Interviewer: What surface of the target does the binder cover?

Designer: A patch of helices and loops on an antitoxin SocA-like Panacea domain-containing protein from Pseudomonadota, where aromatic side chains lie beside positively charged ones. All the structures and binding outcomes we discuss are computed, not measured.

Interviewer: The target sequence is: MAYDAATVANRFIELAENDGGRRLTPMQLIKLSYMAHGFSLAIKNRPLLDEAVEAWRYGPVIPSLYRKLKSFGNGGVDKRISRFFSSETLASEDTELIDAVYQKYGKLTGGQLSFLTHKRGTPWDEAYRPNEYGVELDDAAIRRHYADLLRGVAA

The starting binder, an antibody Fv, is: VH: EVQLVESGGGLVQPGRSLRLSCTTSGFTSRKFDMSWFRQAPGKGLEWVGFIDSKSDGGTAEYAAFVKGRFTISRDDSRSIAYLQMTSLKPEDTAVYYCSRSNSEDMGLDYWGQGTLVTVSS VL: DILMTQTPLSLSVTPGQPASISCKSSQSLKDLDGRNLLYWYLQKPGQSPQLLIYEASGRESGVPERFSGSGSGTDFTLKIRRVEAEDVGVYYCMQTLSDPITFGQGTKVEIK

A model of the two together, with the target as the first chain:
């Protein structure tokens, strides 16, 4: 089942709280949510996010999440992202996936995550067009990239 | 050529309703957020709210002064955004503008000419 | 809400002379990518606002090179190297970091 991006990001916020009271930055939350989507495609052959990931100038972004988080700047996010019309509950297998992504990547900085997600050869690099807005990353390209990461053949 | 044209302004009594339209052309409307602004006579610019370009007709957000009285909606098949105003007050008297932005750039690059709303007895 | 404070509120300039407008925000306007979500507009008499500068320093297409923006964080400046008669109007700074979108009070520029 695919989820609202805020649902996924709120799980990361919860995990950070339970990991010694950590506060993830907006960049960490956006990139971790994108990576969880990538691993869901690679491992389970299904999307985690019910929203498109877009290729922006500075890397892959989930626009709804960016808009809700941008005002934190590079600071720690200290509250749940509000959700007006959704009461989605993560299935246990999706919670396990998100938890595994947090365990592996949750201590990387926003800059490290940004580098990993928009360097040459990434799905972002394949999609990005400098004079075009709203270009979506192709789920097939995302799946392929994260499958390569699982095999240890990362670009 | 990118164009935005506001319409539906006029003189209305306090407590009444009015619907403004923003008709757009020259761009793919569903790719852009649509914002409403207003400017009272001799005053500065004030954000009213916006509606995003998300599927299912978009999600709207509003300035605090508007909550409960105005509704922003969009019909991308007709390239129109709407500002439905109810319970109008004299302090709502202003020129109302629509403008576009995208989620990445936010920089309201095109504005309509504005439509005047006068709320008076 | 992010408060945007412009100075001066009014400016009379001899044609051909420089003009400078300050905009200060009550908090940093840097987003998660380090972009300054600060924009400058000109509203000429009887017209709607026209975008001049995006992201603090980017000049919008079709805007004369005599306009430039600078600054970062909370302090921003719009400069007009040589003011021309067509530059008359009210200048606004605007932030999009946080809803509600907010503007400075405006700076009225007149030719002397």
């Amino acid at each position: 089942m695919a989820y609202d991006a805020a649902t996924v990001a709120n799980r990361f916020i919860e995990l950070a709280e339970n990991d010694g009271g950590r506060r993830l930055t907006p960049m960490q939350l956006i990139k971790l949510s994108y990576m969880a989507h990538g691993f869901s495609l690679a491992i389970k052959n299904r999307p985690l996010l019910d929203e498109a990931v877009e290729a922006w100038r500075y890397g892959p972004v989930i626009p709804s999440l960016y808009r809700k988080l941008k005002s934190f700047g590079n600071g720690g996010v200290d509250k749940r992202i509000s959700r007006f019309f959704s009461s989605e509950t993560l299935a246990s297998e999706d919670t396990e996936l998100i938890d595994a992504v947090y365990q592996k990547y949750g201590k990387l900085t926003g800059g490290q995550l940004s580098f990993l997600t928009h360097k040459r050869g990434t799905p972002w690099d394949e999609a990005y067009r400098p004079n075009e807005y709203g270009v979506e990353l192709d789920d097939a390209a995302i799946r392929r990239h994260y499958a390569d990461l699982l095999r240890g053949v990362a670009a | 050529e990118v164009q935005l044209v506001e319409s539906g302004g006029g003189l209305v009594q306090p407590g009444r309703s009015l619907r403004l339209s923003c008709t757009t052309s020259g761009f793919t409307s569903r790719k852009f957020d649509m914002s409403w602004f207003r400017q009272a006579p001799g005053k500065g610019l004030e954000w009213v709210g916006f509606i995003d370009s998300k599927s299912d007709g978009g999600t709207a957000e509003y300035a605090a002064f508007v909550k409960g009285r105005f509704t922003i909606s969009r019909d991308d098949s007709r390239s129109i955004a709407y500002l439905q105003m109810t319970s109008l007050k004299p302090e709502d008297t202003a020129v109302y503008y629509c403008s576009r932005s995208n989620s990445e750039d936010m920089g309201l690059d095109y504005w309509g000419q504005g439509t005047l709303v006068t709320v008076s007895s | 809400d992010i408060l945007m404070t412009q100075t001066p509120l009014s400016l009379s300039v001899t044609p051909g002379q420089p003009a400078s407008i300050s905009c200060k925000s009550s908090q940093s306007l840097k987003d998660l990518d380090g972009r300054n979500l600060l924009y400058w507009y000109l509203q000429k008499p009887g017209q709607s606002p026209q975008l001049l500068i995006y992201e603090a320093s980017g000049r919008e297409s079709g805007v004369p090179e005599r306009f430039s923006g600078s600054g970062s964080g909370t302090d921003f400046t719009l400069k007009i190297r040589r003011v021309e008669a067509e530059d008359v109007g009210v200048y606004y700074c605007m932030q999009t970091l946080s809803d509600p979108i907010t503007f400075g009070q405006g700076t009225k520029v007149e030719i002397k």

How do they meet?

Designer: I number each chain sequentially and call the binder's heavy and light chains HC and LC. Residues without either label are the target's. HC CDR-H3 lies against the loop residues Trp56, Arg57 and Tyr133. LC CDR-L1 covers Pro26, Met27, Tyr58 and Tyr66. On a helix, Arg67 forms salt bridges with HC Asp33 and LC Asp99, while Lys70 and Ser71 meet LC CDR-L3.

Interviewer: The first trial combines HC E104V and LC S98V. What happens?

Designer: The modelled interface deteriorates sharply. HC Glu104 in CDR-H3 rests against Trp56 and hydrogen-bonds to the Arg57 backbone. Valine does neither and touches Tyr133 instead, while LC Val98 in CDR-L3 moves closer to Ser71. The pose shifts, and although new contacts form, HC Asn102 and HC Asp105 stop packing against Tyr133. We keep the starting design as the working design.

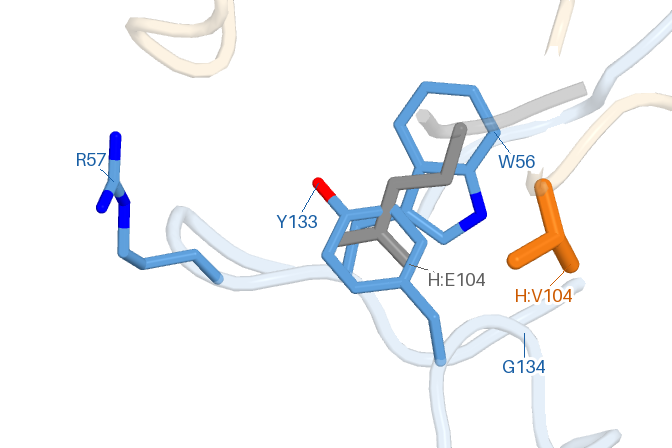
HC E104V near target Trp56, Arg57 and Tyr133, with the old side chain gray, the new one orange and target residues blue. Dashes in these pictures mark polar contacts in a single prediction; the text follows the consensus of the predictions, so the two can differ.

Interviewer: What about HC E104I with LC L97G?

Designer: There is a large deterioration in the modelled interface, and the binder cannot be placed reliably. Isoleucine lacks glutamate's hydrogen-bonding group, and glycine removes the CDR-L3 side chain that meets Ser71. Either could matter, but there are no dependable new contacts to inspect.

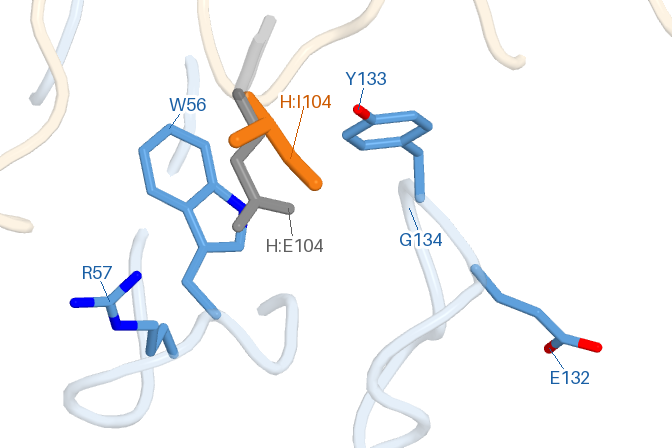
HC E104I with target Trp56, Arg57 and Tyr133.

Interviewer: And LC L37F alone?

Designer: The modelled interface deteriorates. LC Leu37 in CDR-L1 only grazes Tyr66 and Lys70, whereas phenylalanine presses against both. Contacts appear elsewhere too, but LC Asp31 loses its packing with Tyr66, HC Asp105 its packing with Tyr133, and HC Glu104 its bond to Arg57. I infer that the ring fits at its neighbours' expense.

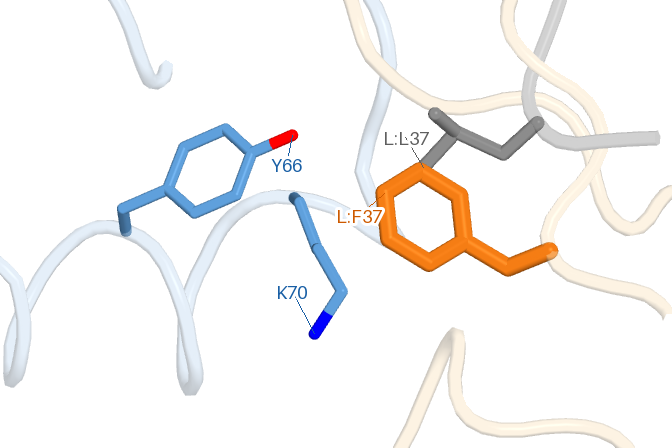
LC L37F with target Tyr66 and Lys70.

Interviewer: How do LC D31Q and LC D99I fare together?

Designer: The modelled interface deteriorates greatly, leaving the binder's position uncertain. LC Asp31 in CDR-L1 hydrogen-bonds to Tyr66, and LC Asp99 in CDR-L3 pairs with Arg67. Removing two negative charges facing a basic helix is a plausible cause, though I cannot separate the edits.

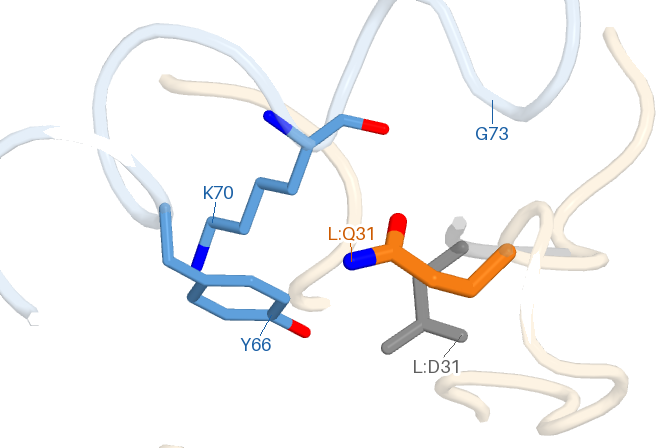
LC D31Q, laid onto the earlier design's pose, with target Tyr66, Lys70 and Gly73.

Interviewer: Next come HC S103M and LC K30T.

Designer: With these, the modelled interface deteriorates. HC Ser103 in CDR-H3 touches Trp56, and methionine extends that to Tyr66, Arg67 and Lys70. LC position 30 in CDR-L1 just brushes Gly73 either way. However, the salt bridge from LC Asp99 to Arg67 and the bond from HC Glu104 to Arg57 both disappear. Those losses may outweigh the extra packing.

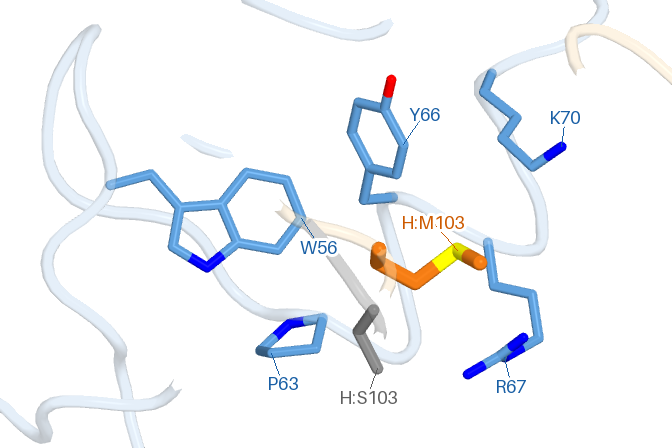
HC S103M with target Trp56, Tyr66, Arg67 and Lys70.

Interviewer: What does HC M106E do?

Designer: It improves the modelled interface. The CDR-H3 methionine hardly reaches Arg67 and Lys70, but glutamate forms salt bridges with both. They sit about one helical turn apart, so one carboxylate can serve the pair. This lone edit earns the credit, probably through charge complementarity, and joins the working design.

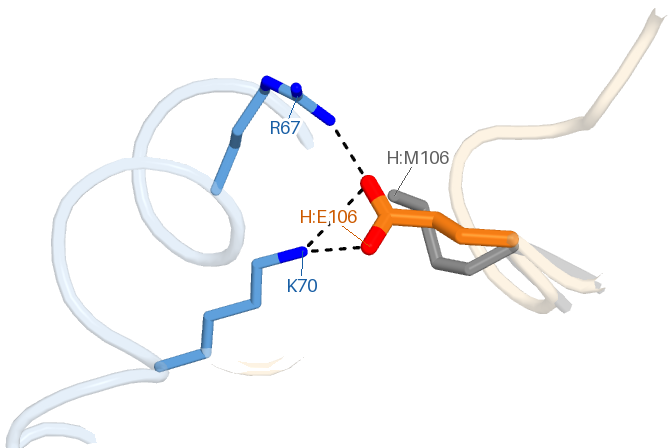
HC M106E with target Arg67 and Lys70.

Interviewer: What comes of adding LC L32F and LC T96S?

Designer: The modelled interface is essentially unchanged. In CDR-L1, phenylalanine keeps leucine's contacts with Pro26, Met27 and Tyr66 and adds Ile30. In CDR-L3, the hydrogen bond from LC position 96 to Lys70 uses the binder's backbone, so serine preserves it. Both edits seem tolerated, but neither is kept.

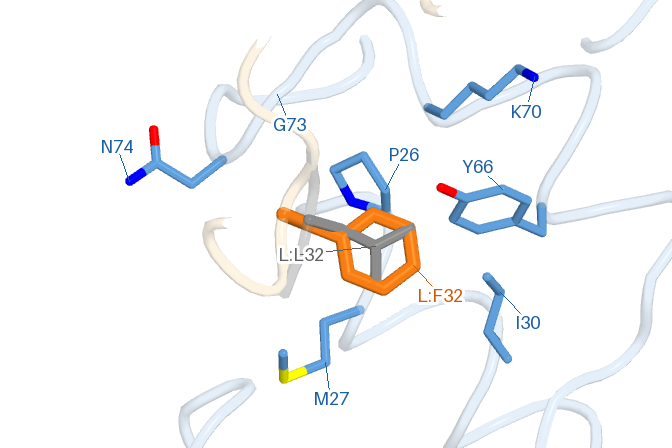
LC L32F with target Pro26, Met27, Ile30 and Tyr66.

Interviewer: How about HC E106D with LC L37E?

Designer: A steep deterioration of the modelled interface follows. The shorter HC Asp106 holds Lys70 but loses Arg67. LC Glu37 turns a marginal contact into another salt bridge with Lys70, while LC Asp31, LC Leu32 and LC Arg35 lose packing with Tyr66, Met27 and Tyr58 respectively. Crowding acids around one lysine may unsettle CDR-L1.

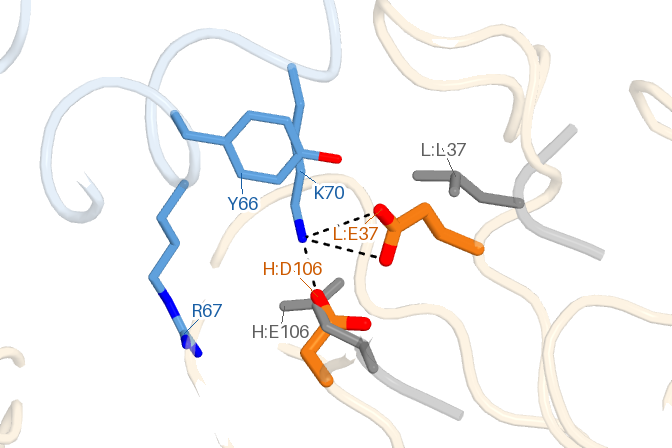
HC E106D and LC L37E with target Tyr66, Arg67 and Lys70.

Interviewer: And HC E104D with LC R35V?

Designer: The modelled interface deteriorates markedly. HC Asp104 touches Trp56 and Tyr133, as the glutamate does in the working design, but misses the Arg57 backbone. In CDR-L1, valine stays against Tyr58 and removes the arginine's like-charge encounter with Arg57, yet gives up its hydrogen bond to Tyr66. HC Asp105 also loses packing with Tyr133. The lost polar contacts may cost more than the relieved repulsion saves.

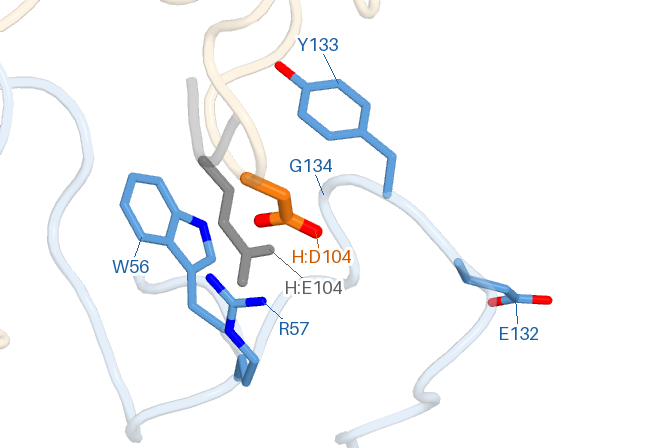
HC E104D with target Trp56, Arg57 and Tyr133.

Interviewer: What happens with LC D33V by itself?

Designer: The modelled interface holds level. Aspartate and valine both lean against Tyr58 from CDR-L1, and LC Leu32 picks up a contact with Lys70. The negative charge seems dispensable here, but a small hydrophobic replacement brings no clear gain, so it is not kept.

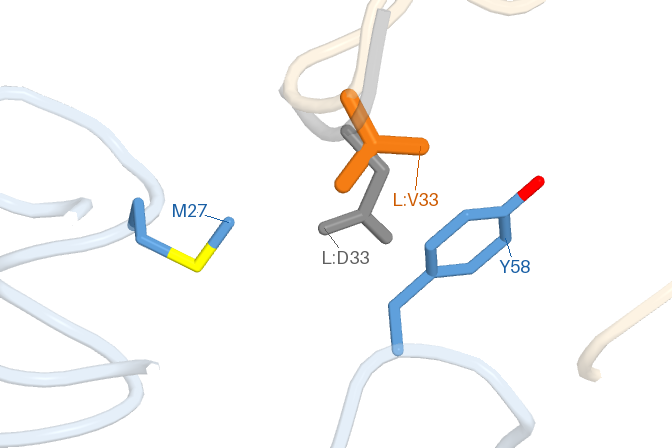
LC D33V with target Met27 and Tyr58.

Interviewer: The next trial pairs HC F50E with HC N102W.

Designer: For this pair, the modelled interface deteriorates. HC Phe50 in CDR-H2 lies against Arg67, and glutamate scarcely reaches it, although HC Asp52 gains a salt bridge there. Tryptophan in CDR-H3 simply keeps asparagine's partner, Tyr133. Aromatic rings pack well against arginine, so losing the phenylalanine may be the cost.

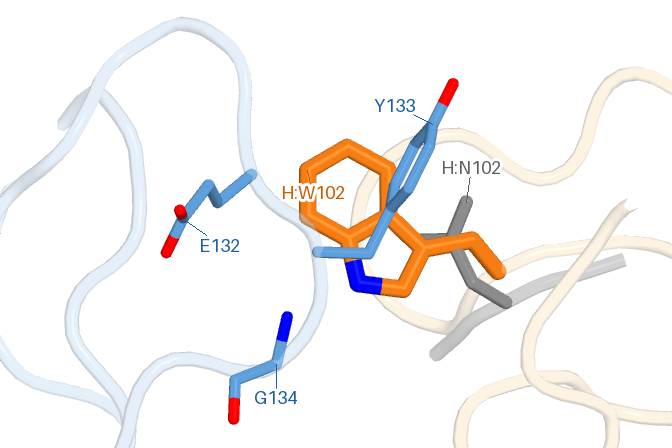
HC N102W with target Glu132, Tyr133 and Gly134.

Interviewer: What about LC K30P and LC D31T?

Designer: They make the modelled interface deteriorate. Proline remains at the fringe near Gly73 and loses lysine's faint contact with Lys70. Threonine keeps the hydrogen bond to Tyr66 and adds one to the Lys70 backbone, but loses the packing with Tyr66. The missing negative charge or proline's constraint on the loop could also contribute.

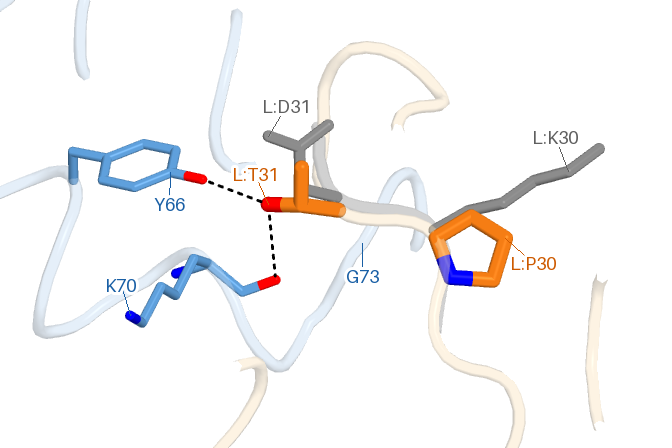
LC D31T and LC K30P with target Tyr66, Lys70 and Gly73.

Interviewer: How does HC S103I with LC D33Y turn out?

Designer: The modelled interface improves, and both edits enter the working design. Isoleucine extends serine's Trp56 contact to Tyr66 and Arg67. Tyrosine reaches beyond Tyr58 to Met27, Trp56 and Tyr66. HC Phe32 also meets Tyr133, though HC Glu104 loses its bond to Arg57. Better coverage of the aromatic patch probably explains the gain, but I cannot divide the credit. Size alone is no guarantee, given the earlier trial with HC Met103.

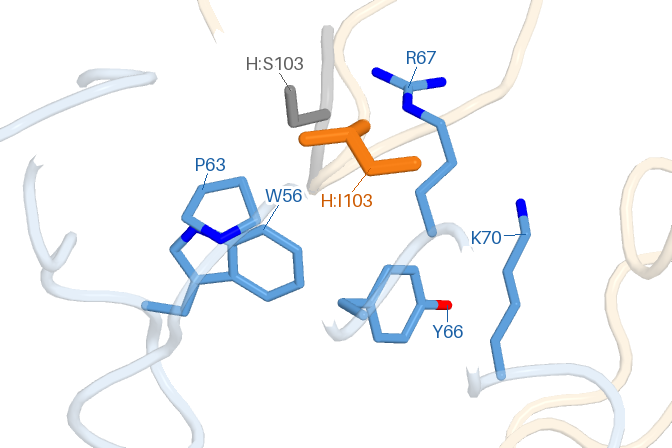
HC S103I with target Trp56, Tyr66 and Arg67.

Interviewer: Then HC D33S with LC R35Y?

Designer: The deterioration in the modelled interface is large. Serine in CDR-H1 gives up the salt bridge to Arg67. LC Tyr35 keeps Tyr58 but, like valine earlier, loses the hydrogen bond to Tyr66. HC Asp56 also comes close to the similarly charged Glu54. Any of these could contribute.

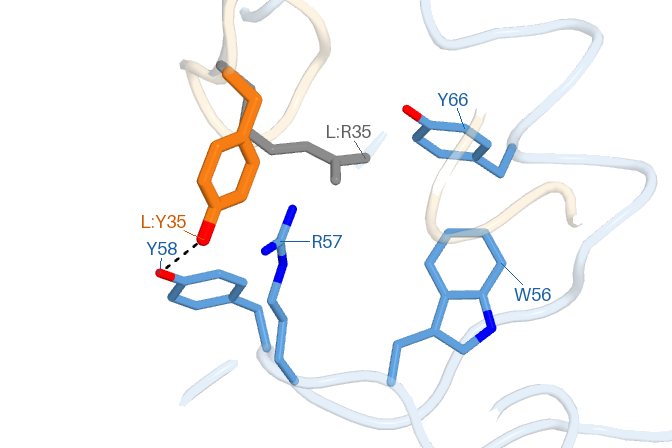
LC R35Y with target Trp56, Arg57, Tyr58 and Tyr66.

Interviewer: And LC D31V with LC L97E?

Designer: Here the modelled interface deteriorates severely. Valine cannot hydrogen-bond to Tyr66 and touches Lys70 instead. Glutamate trades leucine's packing against Ser71 for a hydrogen bond, and LC Tyr33 loses Trp56. New hydrogen bonds elsewhere evidently do not compensate, perhaps because CDR-L1 is less well seated.

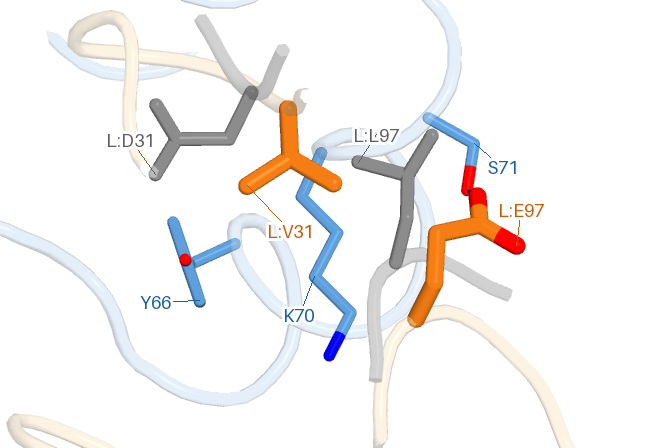
LC D31V and LC L97E with target Tyr66, Lys70 and Ser71.

Interviewer: What do HC E104R and HC E106M do?

Designer: Together they make the modelled interface deteriorate. Arginine finds no stable partner where glutamate lies against Trp56 and Tyr133, and HC Asp105 loses its hold on Tyr133. Methionine still touches Lys70 but cannot form the salt bridge. That fits the earlier gain from HC M106E, although both edits may share the loss.

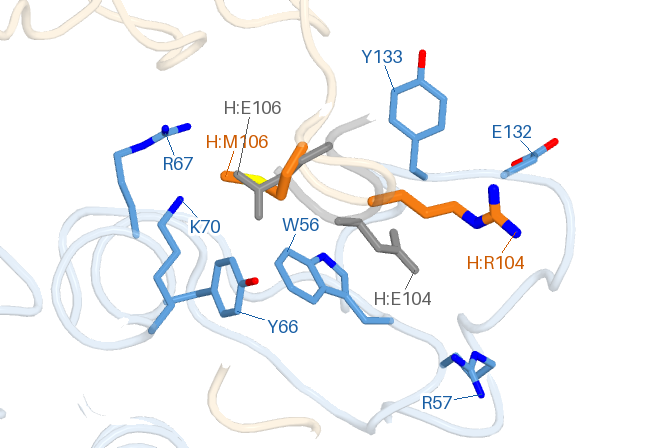
HC E104R and HC E106M with target Trp56, Lys70 and Tyr133.

Interviewer: Which design is best overall?

Designer: The one carrying HC S103I, HC M106E and LC D33Y. Its modelled interface is greatly improved over the start and is predicted with confidence.

Its sequence is: VH: EVQLVESGGGLVQPGRSLRLSCTTSGFTSRKFDMSWFRQAPGKGLEWVGFIDSKSDGGTAEYAAFVKGRFTISRDDSRSIAYLQMTSLKPEDTAVYYCSRSNIEDEGLDYWGQGTLVTVSS VL: DILMTQTPLSLSVTPGQPASISCKSSQSLKDLYGRNLLYWYLQKPGQSPQLLIYEASGRESGVPERFSGSGSGTDFTLKIRRVEAEDVGVYYCMQTLSDPITFGQGTKVEIK

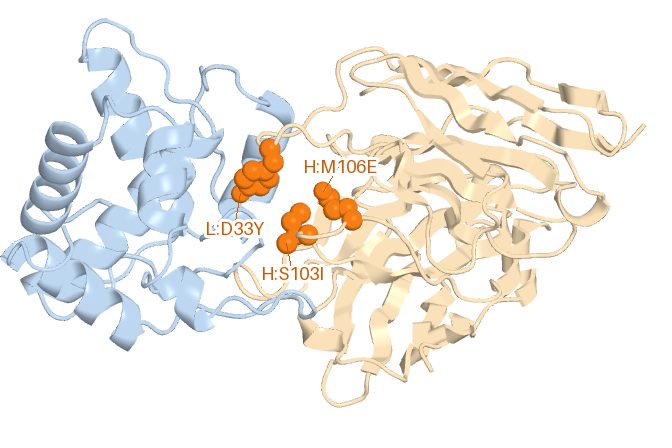
The whole final complex, with the target pale blue, the binder pale orange and side chains that differ from the start as orange spheres.

Interviewer: So what does this target want from a binder?

Designer: The predictions favor acids facing its basic helix. HC Asp33 pairs with Arg67, beside the ring of HC Phe50. HC Glu106, the clearest single gain, pairs with Lys70, though it no longer bridges to Arg67 in the final design.

They also favor hydrophobic and aromatic cover over Met27, Trp56, Tyr58 and Tyr66, supplied by HC Ile103, LC Leu32 and LC Tyr33. Around that, they favor keeping LC Asp31 and LC Arg35 hydrogen-bonded to Tyr66, HC Glu104 and HC Asp105 against Tyr133, and LC Leu97 against Ser71.

They disfavor a ring at LC position 37, and every trial replacing HC Glu104, LC Asp31, LC Arg35 or LC Leu97 fares worse, though always with a second edit present. Above all, they caution against gaining new contacts at the cost of the established ones around Tyr66, Arg67 and Tyr133.